Side-chain replacements in a minibinder against a phage N-6-adenine-methyltransferase

Target, a phage N-6-adenine-methyltransferase or possibly one domain of it: MDELIQPVKSPFASNTSPADKNQWMTPPEIFAALDAEFGFYLDAAATFESTLCPYWLSYQDNALSCDWKSYGAVWCNPPYDNPLPWVQKAAEQCPIQKQPVVMLLPADTSTAWFNYGRETADEIRFITGGRLSFIHPVTRKPGKNGNSKGSVFFIWRPWTTPRRIVTFTDRDKLMNDGRELLSEVMAA

Starting minibinder, 88 residues: MLDYELKKDLSEEEIEELAFKLARRYLKVVKRKGLKFSFSLYVQFKVADNEYVFFRFSKDGRVSMTVQRRGSSSSRPSPRKPLKRSLR

Backbone model:
């Protein structure tokens, strides 16, 4: 059966295409673990080489200025220099597109954008047990932590009044789950 | 998304059978790990230059298939043909 197909090459294993050296990439295990739950269709802030979603908006597509039209859940790991417009966009687009939005952001609770996300999202899911090692855009390898305050998922859901709940997920469990899922996909 | 290229020419029925097999295998891992499967799983095959077969396996058991050519301004992957068959 595996003689009939081969997996498409991962962006983390691909060639030397230039990447924005300020745009650190999501660990593929983290994405895979959340993808099992949500079934992401659109990556709203993809680097040029994201192949994990069926459809994407690159950083250059000016995602803050267009609709996030999607036939499924939306994944977003935006630039962290100014998160507020991204959080506002997710809150706006979720009910319009009628799709969940999952956004990976620093756990920086004192900021205005965190409070906006808390007021509008259905769930904030804190990643516990350590910081994520984001993928360096030049070396394409895990690097030092980019988030001194740790990471959270903001989750907007369109089908209910926001519950505004706080939940927790263990970093190592996410990484192990993602690794097992990716191993199954790549074994083809 | 589970994303693959064909190594050889296959019929639509053979591609469909592969999609179901891959989806069952993936969802077995999801179940074993105790993970939520709340919405959909996507499986895509590149069958030729600029030609793709795209499957959506919905949580409610519905399965759909779309054959698409990329690069057309009018096309985007989307489920369009419901299949009578469901995941068991």
């Amino acid at each position: 059966m595996d003689e009939l197909i081969q997996p498409v090459k991962s962006p983390f294993a691909s060639n030397t295409s230039p990447a924005d050296k300020n745009q650190w990439m999501t660990p593929p295990e983290i994405f895979a673990a959340l993808d099992a739950e949500f079934g992401f269709y659109l990556d709203a802030a993809a680097t040029f080489e994201s192949t994990l979603c069926p459809y994407w908006l690159s950083y250059q597509d000016n995602a803050l200025s267009c609709d996030w039209k999607s036939y499924g859940a939306v994944w977003c790991n935006p630039p962290y220099d100014n998160p507020l417009p991204w959080v506002q966009k997710a809150a706006e687009q979720c009910p319009i597109q009628k799709q969940p939005v999952v956004m990976l952001l620093p756990a920086d609770t004192s900021t205005a954008w965190f409070n906006y996300g808390r007021e509008t999202a259905d769930e904030i899911r804190f990643i516990t047990g350590g910081r994520l090692s984001f993928i360096h855009p030049v070396t394409r390898k895990p690097g030092k932590n980019g988030n001194s305050k740790g990471s959270v998922f903001f989750i907007w859901r369109p089908w209910t009044t926001p519950r505004r709940i706080v939940t927790f997920t263990d970093r190592d469990k996410l990484m192990n789950d993602g690794r097992e899922l990716l191993s199954e996909v790549m074994a083809a | 998304m589970l994303d693959y290229e064909l190594k050889k020419d296959l019929s639509e029925e053979e591609i469909e059978e592969l999609a179901f097999k891959l989806a069952r295998r993936y969802l077995k891992v999801v179940k074993r790990k105790g993970l939520k499967f709340s919405f959909s799983l996507y499986v895509q095959f590149k069958v030729a230059d600029n030609e793709y077969v795209f499957f959506r396996f919905s949580k409610d058991g519905r399965v759909s298939m779309t054959v698409q050519r990329r690069g057309s301004s009018s096309s985007r992957p989307s489920p369009r043909k419901p299949l009578k068959r469901s995941l068991r």

The site combines the target's N-terminal segment, Met1 to Val8, a patch around Glu37, Tyr41 and Pro54, and an acidic helix bearing Asp177, Glu180 and Glu184. The binder's first strand pairs with the N-terminal segment, its first helix lies along the acidic helix, and the following loop and strands cover the patch. All structures and outcomes here are computed predictions, untested by experiment. Each variant is made from and compared with the template, the best design so far.

The first variant changes serine 40 to proline, tyrosine 42 to phenylalanine and proline 77 to aspartate. Together these are predicted to boost binding. In the binder's loop, Ser40 only grazes target Phe38 and Gly39, whereas Pro40 rests against target Gly72. On the second strand, Phe42 keeps the tyrosine's contacts with target Phe40, Tyr41 and Pro54, though not Gly39. Loop residue 77 gives up a backbone hydrogen bond to target Tyr41. Proline may help by stiffening the loop, but no single replacement can be credited. This variant becomes the template.

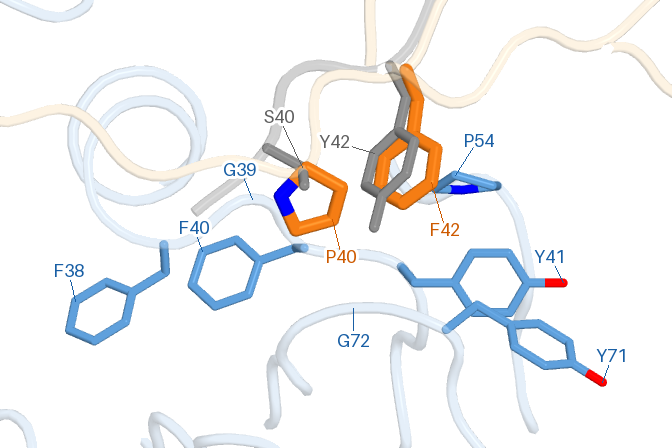
Tyrosine 42 to phenylalanine and serine 40 to proline near target Phe40, Tyr41, Pro54 and Gly72, with old side chains gray, new ones orange and target residues blue. Dashes in these pictures mark polar contacts in a single prediction; the text goes by what most predictions agree on, which may be fewer bonds.

Phenylalanine 39 to glycine, in the same loop as Pro40, is computed to be favorable. The phenylalanine only brushes target Phe38, while the glycine forms a backbone hydrogen bond with target Glu37. Glycine can adopt conformations that are difficult for other residues, which may let the two backbones meet. Binder Arg25 also gains contact with target Met1, and binder Val29 with target Leu181, although the loop lets go of target Ala36. Gly39 is carried into the template.

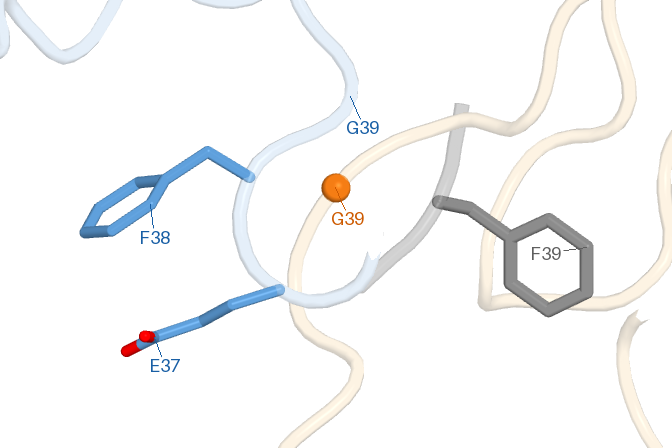
Phenylalanine 39 to glycine beside target Glu37, Phe38 and Gly39.

With tyrosine 4 to phenylalanine, threonine 66 to isoleucine and proline 79 to glutamate, computed binding goes down. On the binder's first strand, Phe4 still lies against target Ile5, Gln6 and Pro7, but lacks the hydroxyl that bonds to the backbone of target Val185. Ile66, on the fourth strand, picks up target Tyr71, and loop position 79 has no lasting contact in either form. The missing hydrogen bond is a plausible cost, as is a lost salt bridge from binder Arg32 to target Glu180.

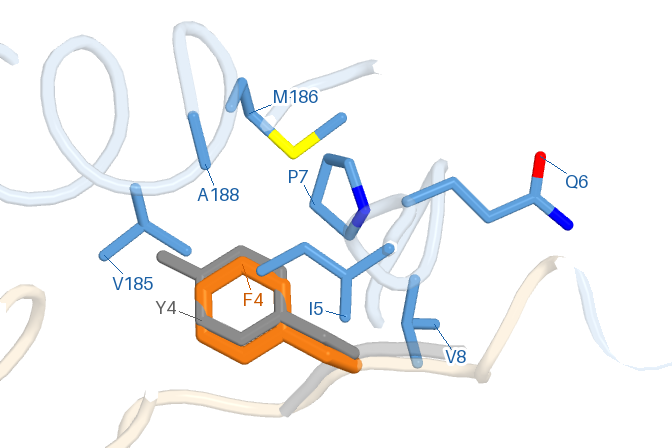
Tyrosine 4 to phenylalanine among target Ile5, Gln6, Pro7, Val185 and Ala188.

Leucine 18 to glycine, arginine 25 to threonine and arginine 80 to aspartate are together predicted to destabilize the complex greatly. Leu18 and Arg25, on the binder's first helix, both lean on target Met1. Gly18 hardly reaches it, and Thr25 meets target Ala188 instead. Loop position 80 loses a faint contact with target Tyr71. A looser hold on target Met1 and a glycine within a helix could both contribute.

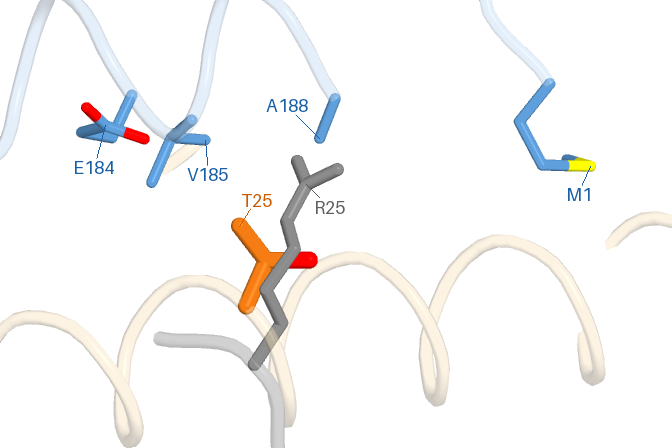
Arginine 25 to threonine with target Met1, Glu184, Val185 and Ala188.

Serine 38 to threonine leaves computed binding about the same. Either residue at this loop position bonds to the backbone of target Glu37 through both its main chain and its hydroxyl. The added methyl group seems tolerated but idle, and the template keeps serine.

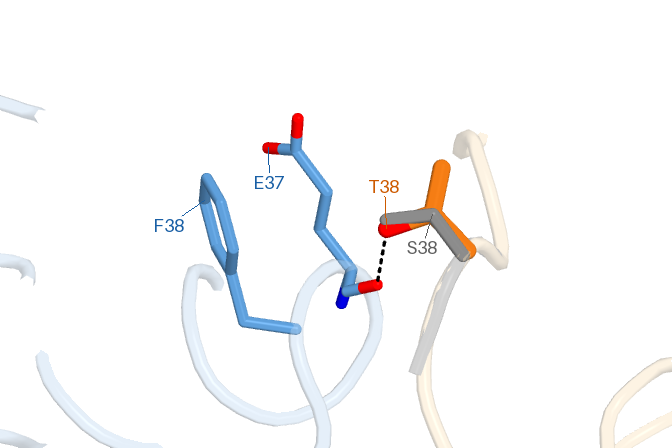
Serine 38 to threonine next to target Glu37 and Phe38.

For arginine 25 to glutamate, the predicted effect is strongly negative. The contact with target Met1 disappears, the glutamate only skims target Ile5, and the binder adopts a different pose. Negative charge probably sits poorly near the target's acidic helix, and the loss of arginine's long side chain may matter too.

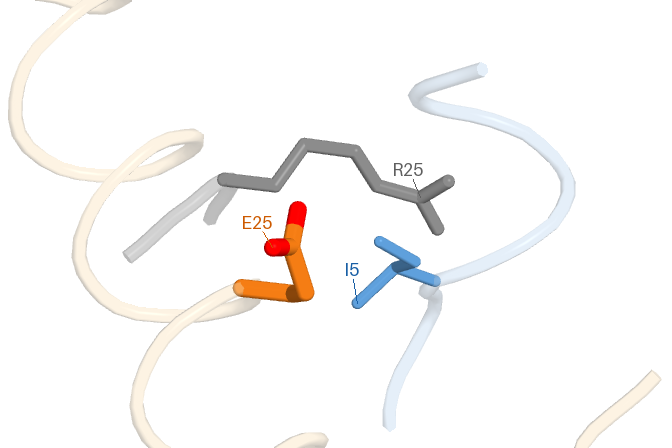
Arginine 25 to glutamate near target Ile5, with the template overlaid on the variant's pose.

Aspartate 3 to methionine, on the first strand, is predicted to diminish binding. Methionine still touches target Val8, but the backbone hydrogen bond to that residue is gone. Farther away, binder Val29 leaves target Leu181 and binder Phe42 leaves target Pro54, suggesting a shift in how the binder sits.

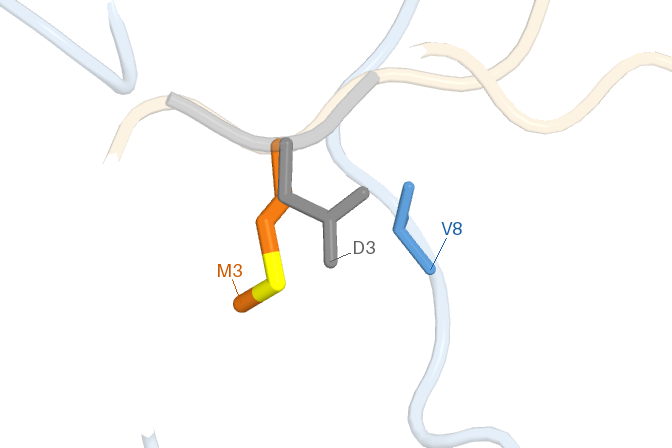
Aspartate 3 to methionine beside target Val8.

A variant combining arginine 25 to tryptophan, proline 40 to serine and serine 78 to leucine is computed to be unfavorable. Trp25 trades target Met1 for Glu184, Val185 and Ala188. Ser40 loses proline's close fit against target Gly39 and Gly72, and loop position 78 stays uninvolved. Threonine, glutamate and tryptophan at position 25 all lose target Met1, so that contact may be part of arginine's value, though only glutamate is tested alone.

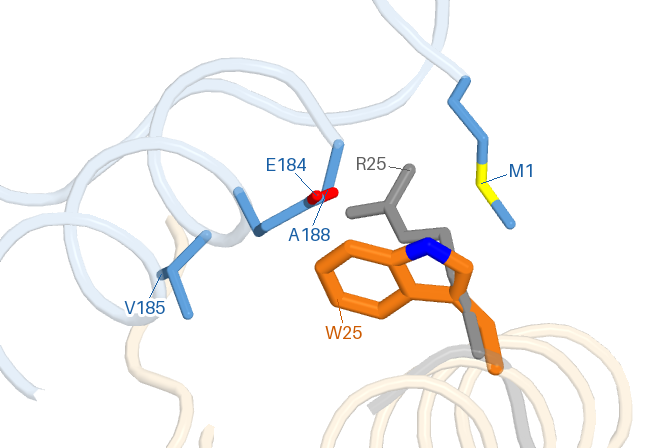
Arginine 25 to tryptophan with target Met1, Glu184, Val185 and Ala188.

Computed binding goes down with aspartate 3 to tyrosine. Tyr3 retains both the packing and the backbone hydrogen bond with target Val8, so the local contacts do not explain the result. As with methionine, binder Val29 and Phe42 lose target Leu181 and Pro54, respectively. A bulky, uncharged residue here may disturb the fit elsewhere.

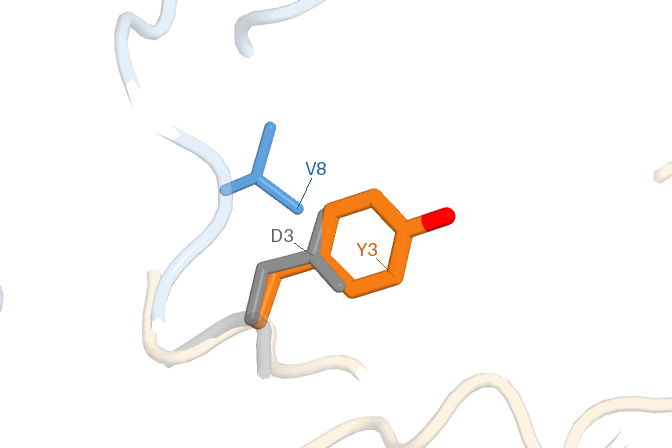
Aspartate 3 to tyrosine beside target Val8.

Arginine 32 to alanine, phenylalanine 37 to leucine and glycine 39 to asparagine are predicted to diminish binding sharply. Ala32, on the first helix, cannot form arginine's salt bridge with target Glu180. Asn39 exchanges the backbone pairing with target Glu37 for a side-chain bond to the backbone of target Phe38, and binder Pro40 slips off target Gly39. Binder position 37 makes only glancing contact before and after, so the other two replacements are the likelier causes.

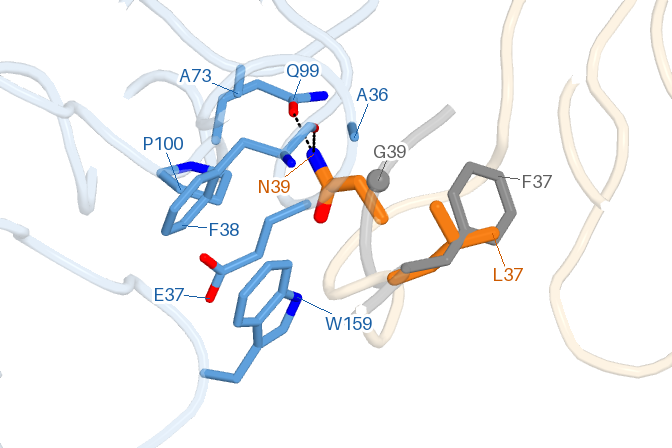
Glycine 39 to asparagine and phenylalanine 37 to leucine near target Ala36, Glu37 and Phe38.

Changing arginine 32 to lysine, lysine 33 to histidine and proline 79 to arginine has a large negative predicted effect. No reliable pose emerges, so the new contacts are unknown. In the template, Arg32 pairs with target Glu180, Lys33 with both Asp177 and Glu180, and Pro79 with nothing steady. Histidine is short and mostly neutral, and lysine lacks arginine's broad charged group, so weakened salt bridges are a reasonable guess.

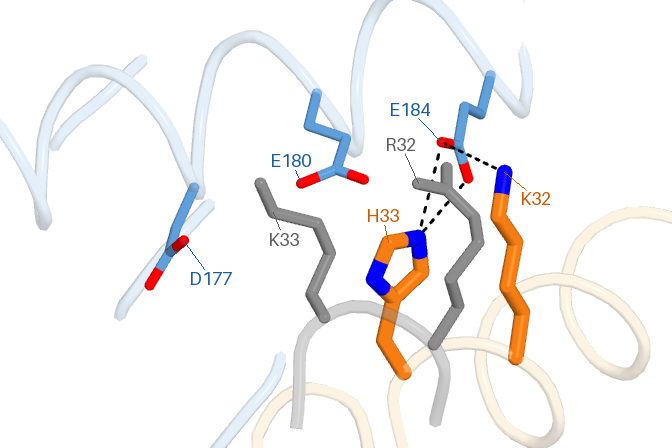
Lysine 33 to histidine and arginine 32 to lysine with target Asp177, Glu180 and Glu184.

Tyrosine 4 to isoleucine, proline 40 to asparagine and proline 82 to valine are predicted to destabilize the complex. Ile4 keeps target Ile5 and reaches Met186, but loses Gln6, Pro7 and the hydrogen bond to Val185. Asn40 leaves target Gly72 and scarcely meets target Gly39, while loop position 82 remains off the interface. This agrees with the earlier variants at positions 4 and 40, although neither position is changed alone.

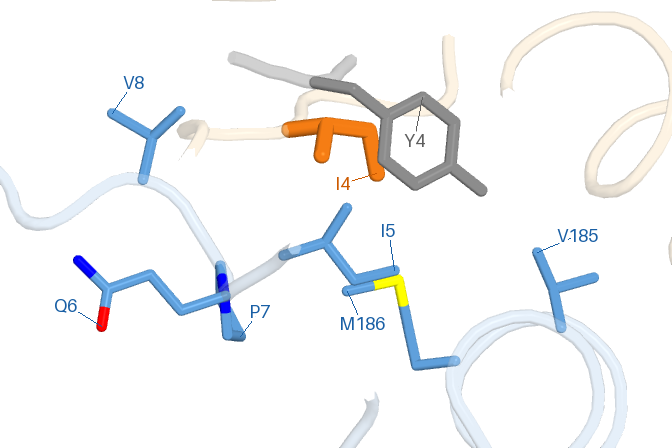
Tyrosine 4 to isoleucine among target Ile5, Gln6, Pro7, Val185 and Met186.

With tyrosine 26 to methionine, phenylalanine 54 to aspartate and serine 74 to tyrosine, computed binding goes down steeply. The binder cannot be placed with confidence. In the template, helix residue Tyr26 covers target Leu181 and Val185, third-strand Phe54 covers target Tyr41 and Pro54, and loop residue Ser74 has no stable partner. Burying an aspartate against a largely nonpolar surface would be costly, and losing the Tyr26 ring may add to that.

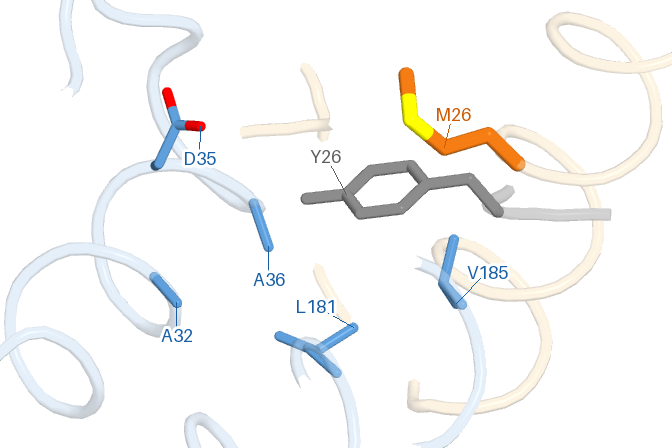
Tyrosine 26 to methionine near target Leu181 and Val185, with the variant overlaid on the template's pose.

The predicted effect of phenylalanine 37 to proline, arginine 69 to histidine and serine 75 to proline is roughly neutral. Binder position 37 still only grazes target Ala36 and Glu37, and position 69, on the fourth strand, stays clear of the target. Loop residue Pro75 gains a contact with target Tyr55, without evident net benefit. The template is unchanged.

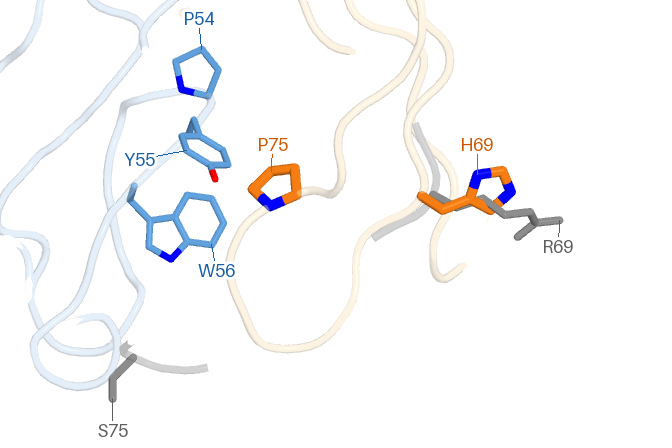
Serine 75 to proline and arginine 69 to histidine with target Pro54, Tyr55 and Trp56, the template overlaid on the variant's pose.

Methionine 1 to isoleucine, glycine 39 to lysine and arginine 80 to lysine are computed to be highly unfavorable. The resulting pose is too uncertain to read. The template's own Met1 rests on target Pro54 and bonds through its backbone to target Asp35, while Arg80 is peripheral. Lysine may upset the backbone pairing that Gly39 makes with target Glu37, which phenylalanine and asparagine also lack, but the branched isoleucine could share the blame.

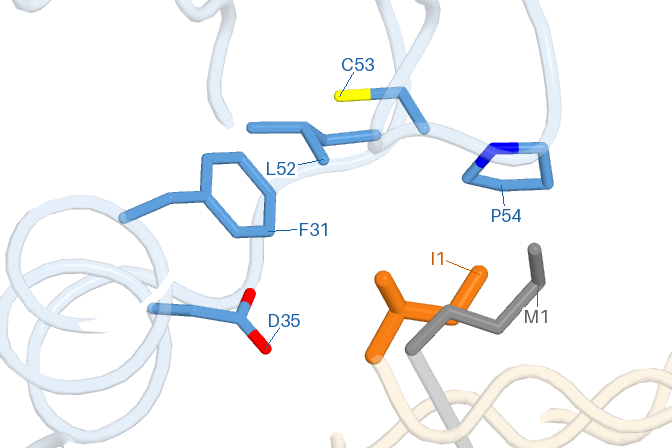
Methionine 1 to isoleucine near target Asp35, Cys53 and Pro54.

Glutamate 5 to tyrosine, leucine 18 to tryptophan and lysine 36 to leucine are predicted to diminish binding severely. There is no trustworthy pose to inspect. In the template, first-strand Glu5 bonds to target Gln6 through both backbone and side chain, Leu18 touches target Met1, and loop residue Lys36 makes only light contact. Tyrosine may forfeit the side-chain bond and tryptophan may crowd the target's N-terminus, but these effects cannot be separated.

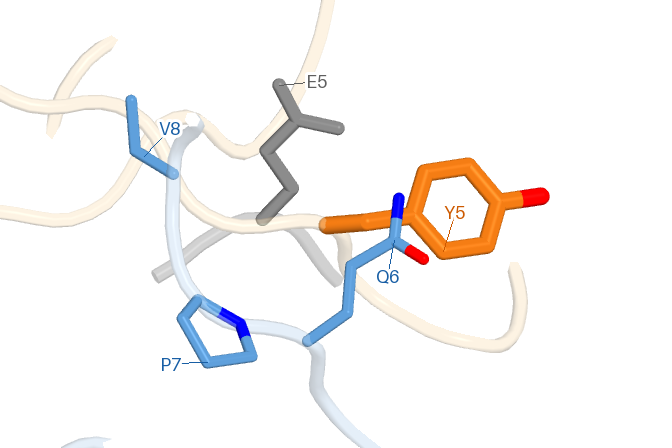
Glutamate 5 to tyrosine beside target Gln6, Pro7 and Val8, with the variant overlaid on the template's pose.

The best design overall is the second variant, which carries Gly39, Pro40, Phe42 and Asp77. It is predicted to bind better than the start, and its interface is modelled with confidence.

Final sequence: MLDYELKKDLSEEEIEELAFKLARRYLKVVKRKGLKFSGPLFVQFKVADNEYVFFRFSKDGRVSMTVQRRGSSSSRDSPRKPLKRSLR

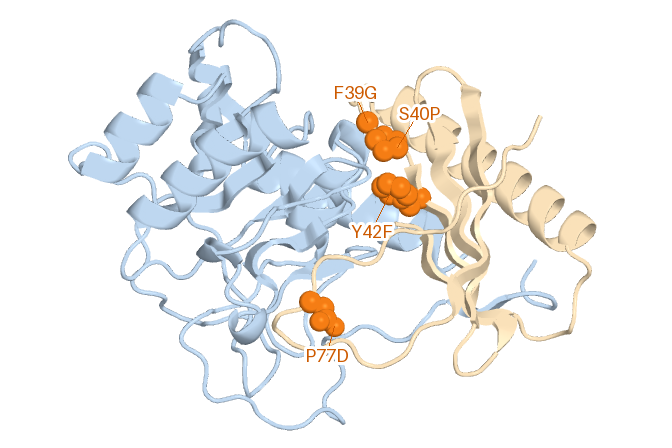
The whole final complex, with the target pale blue, the binder pale orange and side chains that differ from the start as orange spheres.

Against this target, the predictions favor a binder that holds all three parts of the site. Along the target's N-terminal segment, they favor a paired strand with a small acidic residue at position 3, a ring and hydroxyl at 4 and a hydrogen-bonding side chain at 5, plus Leu18 and Arg25 against target Met1. Along the acidic helix, they favor long positive side chains at binder positions 32 and 33, with Tyr26 and Val29 covering the nonpolar surface around target Leu181. At the central patch, they favor a small hydroxyl residue at binder position 38, glycine at 39, proline at 40, and aromatic rings at 42 and 54 over target Tyr41 and Pro54.

Single replacements support the preferences at positions 3, 25, 38 and 39, while the rest are inferred from contacts and combined replacements. The predictions most directly disfavor negative charge at 25 and bulky residues at 3 or 39. Less directly, they argue against removing the salt bridges at 32 and 33 or putting an acidic residue at 54.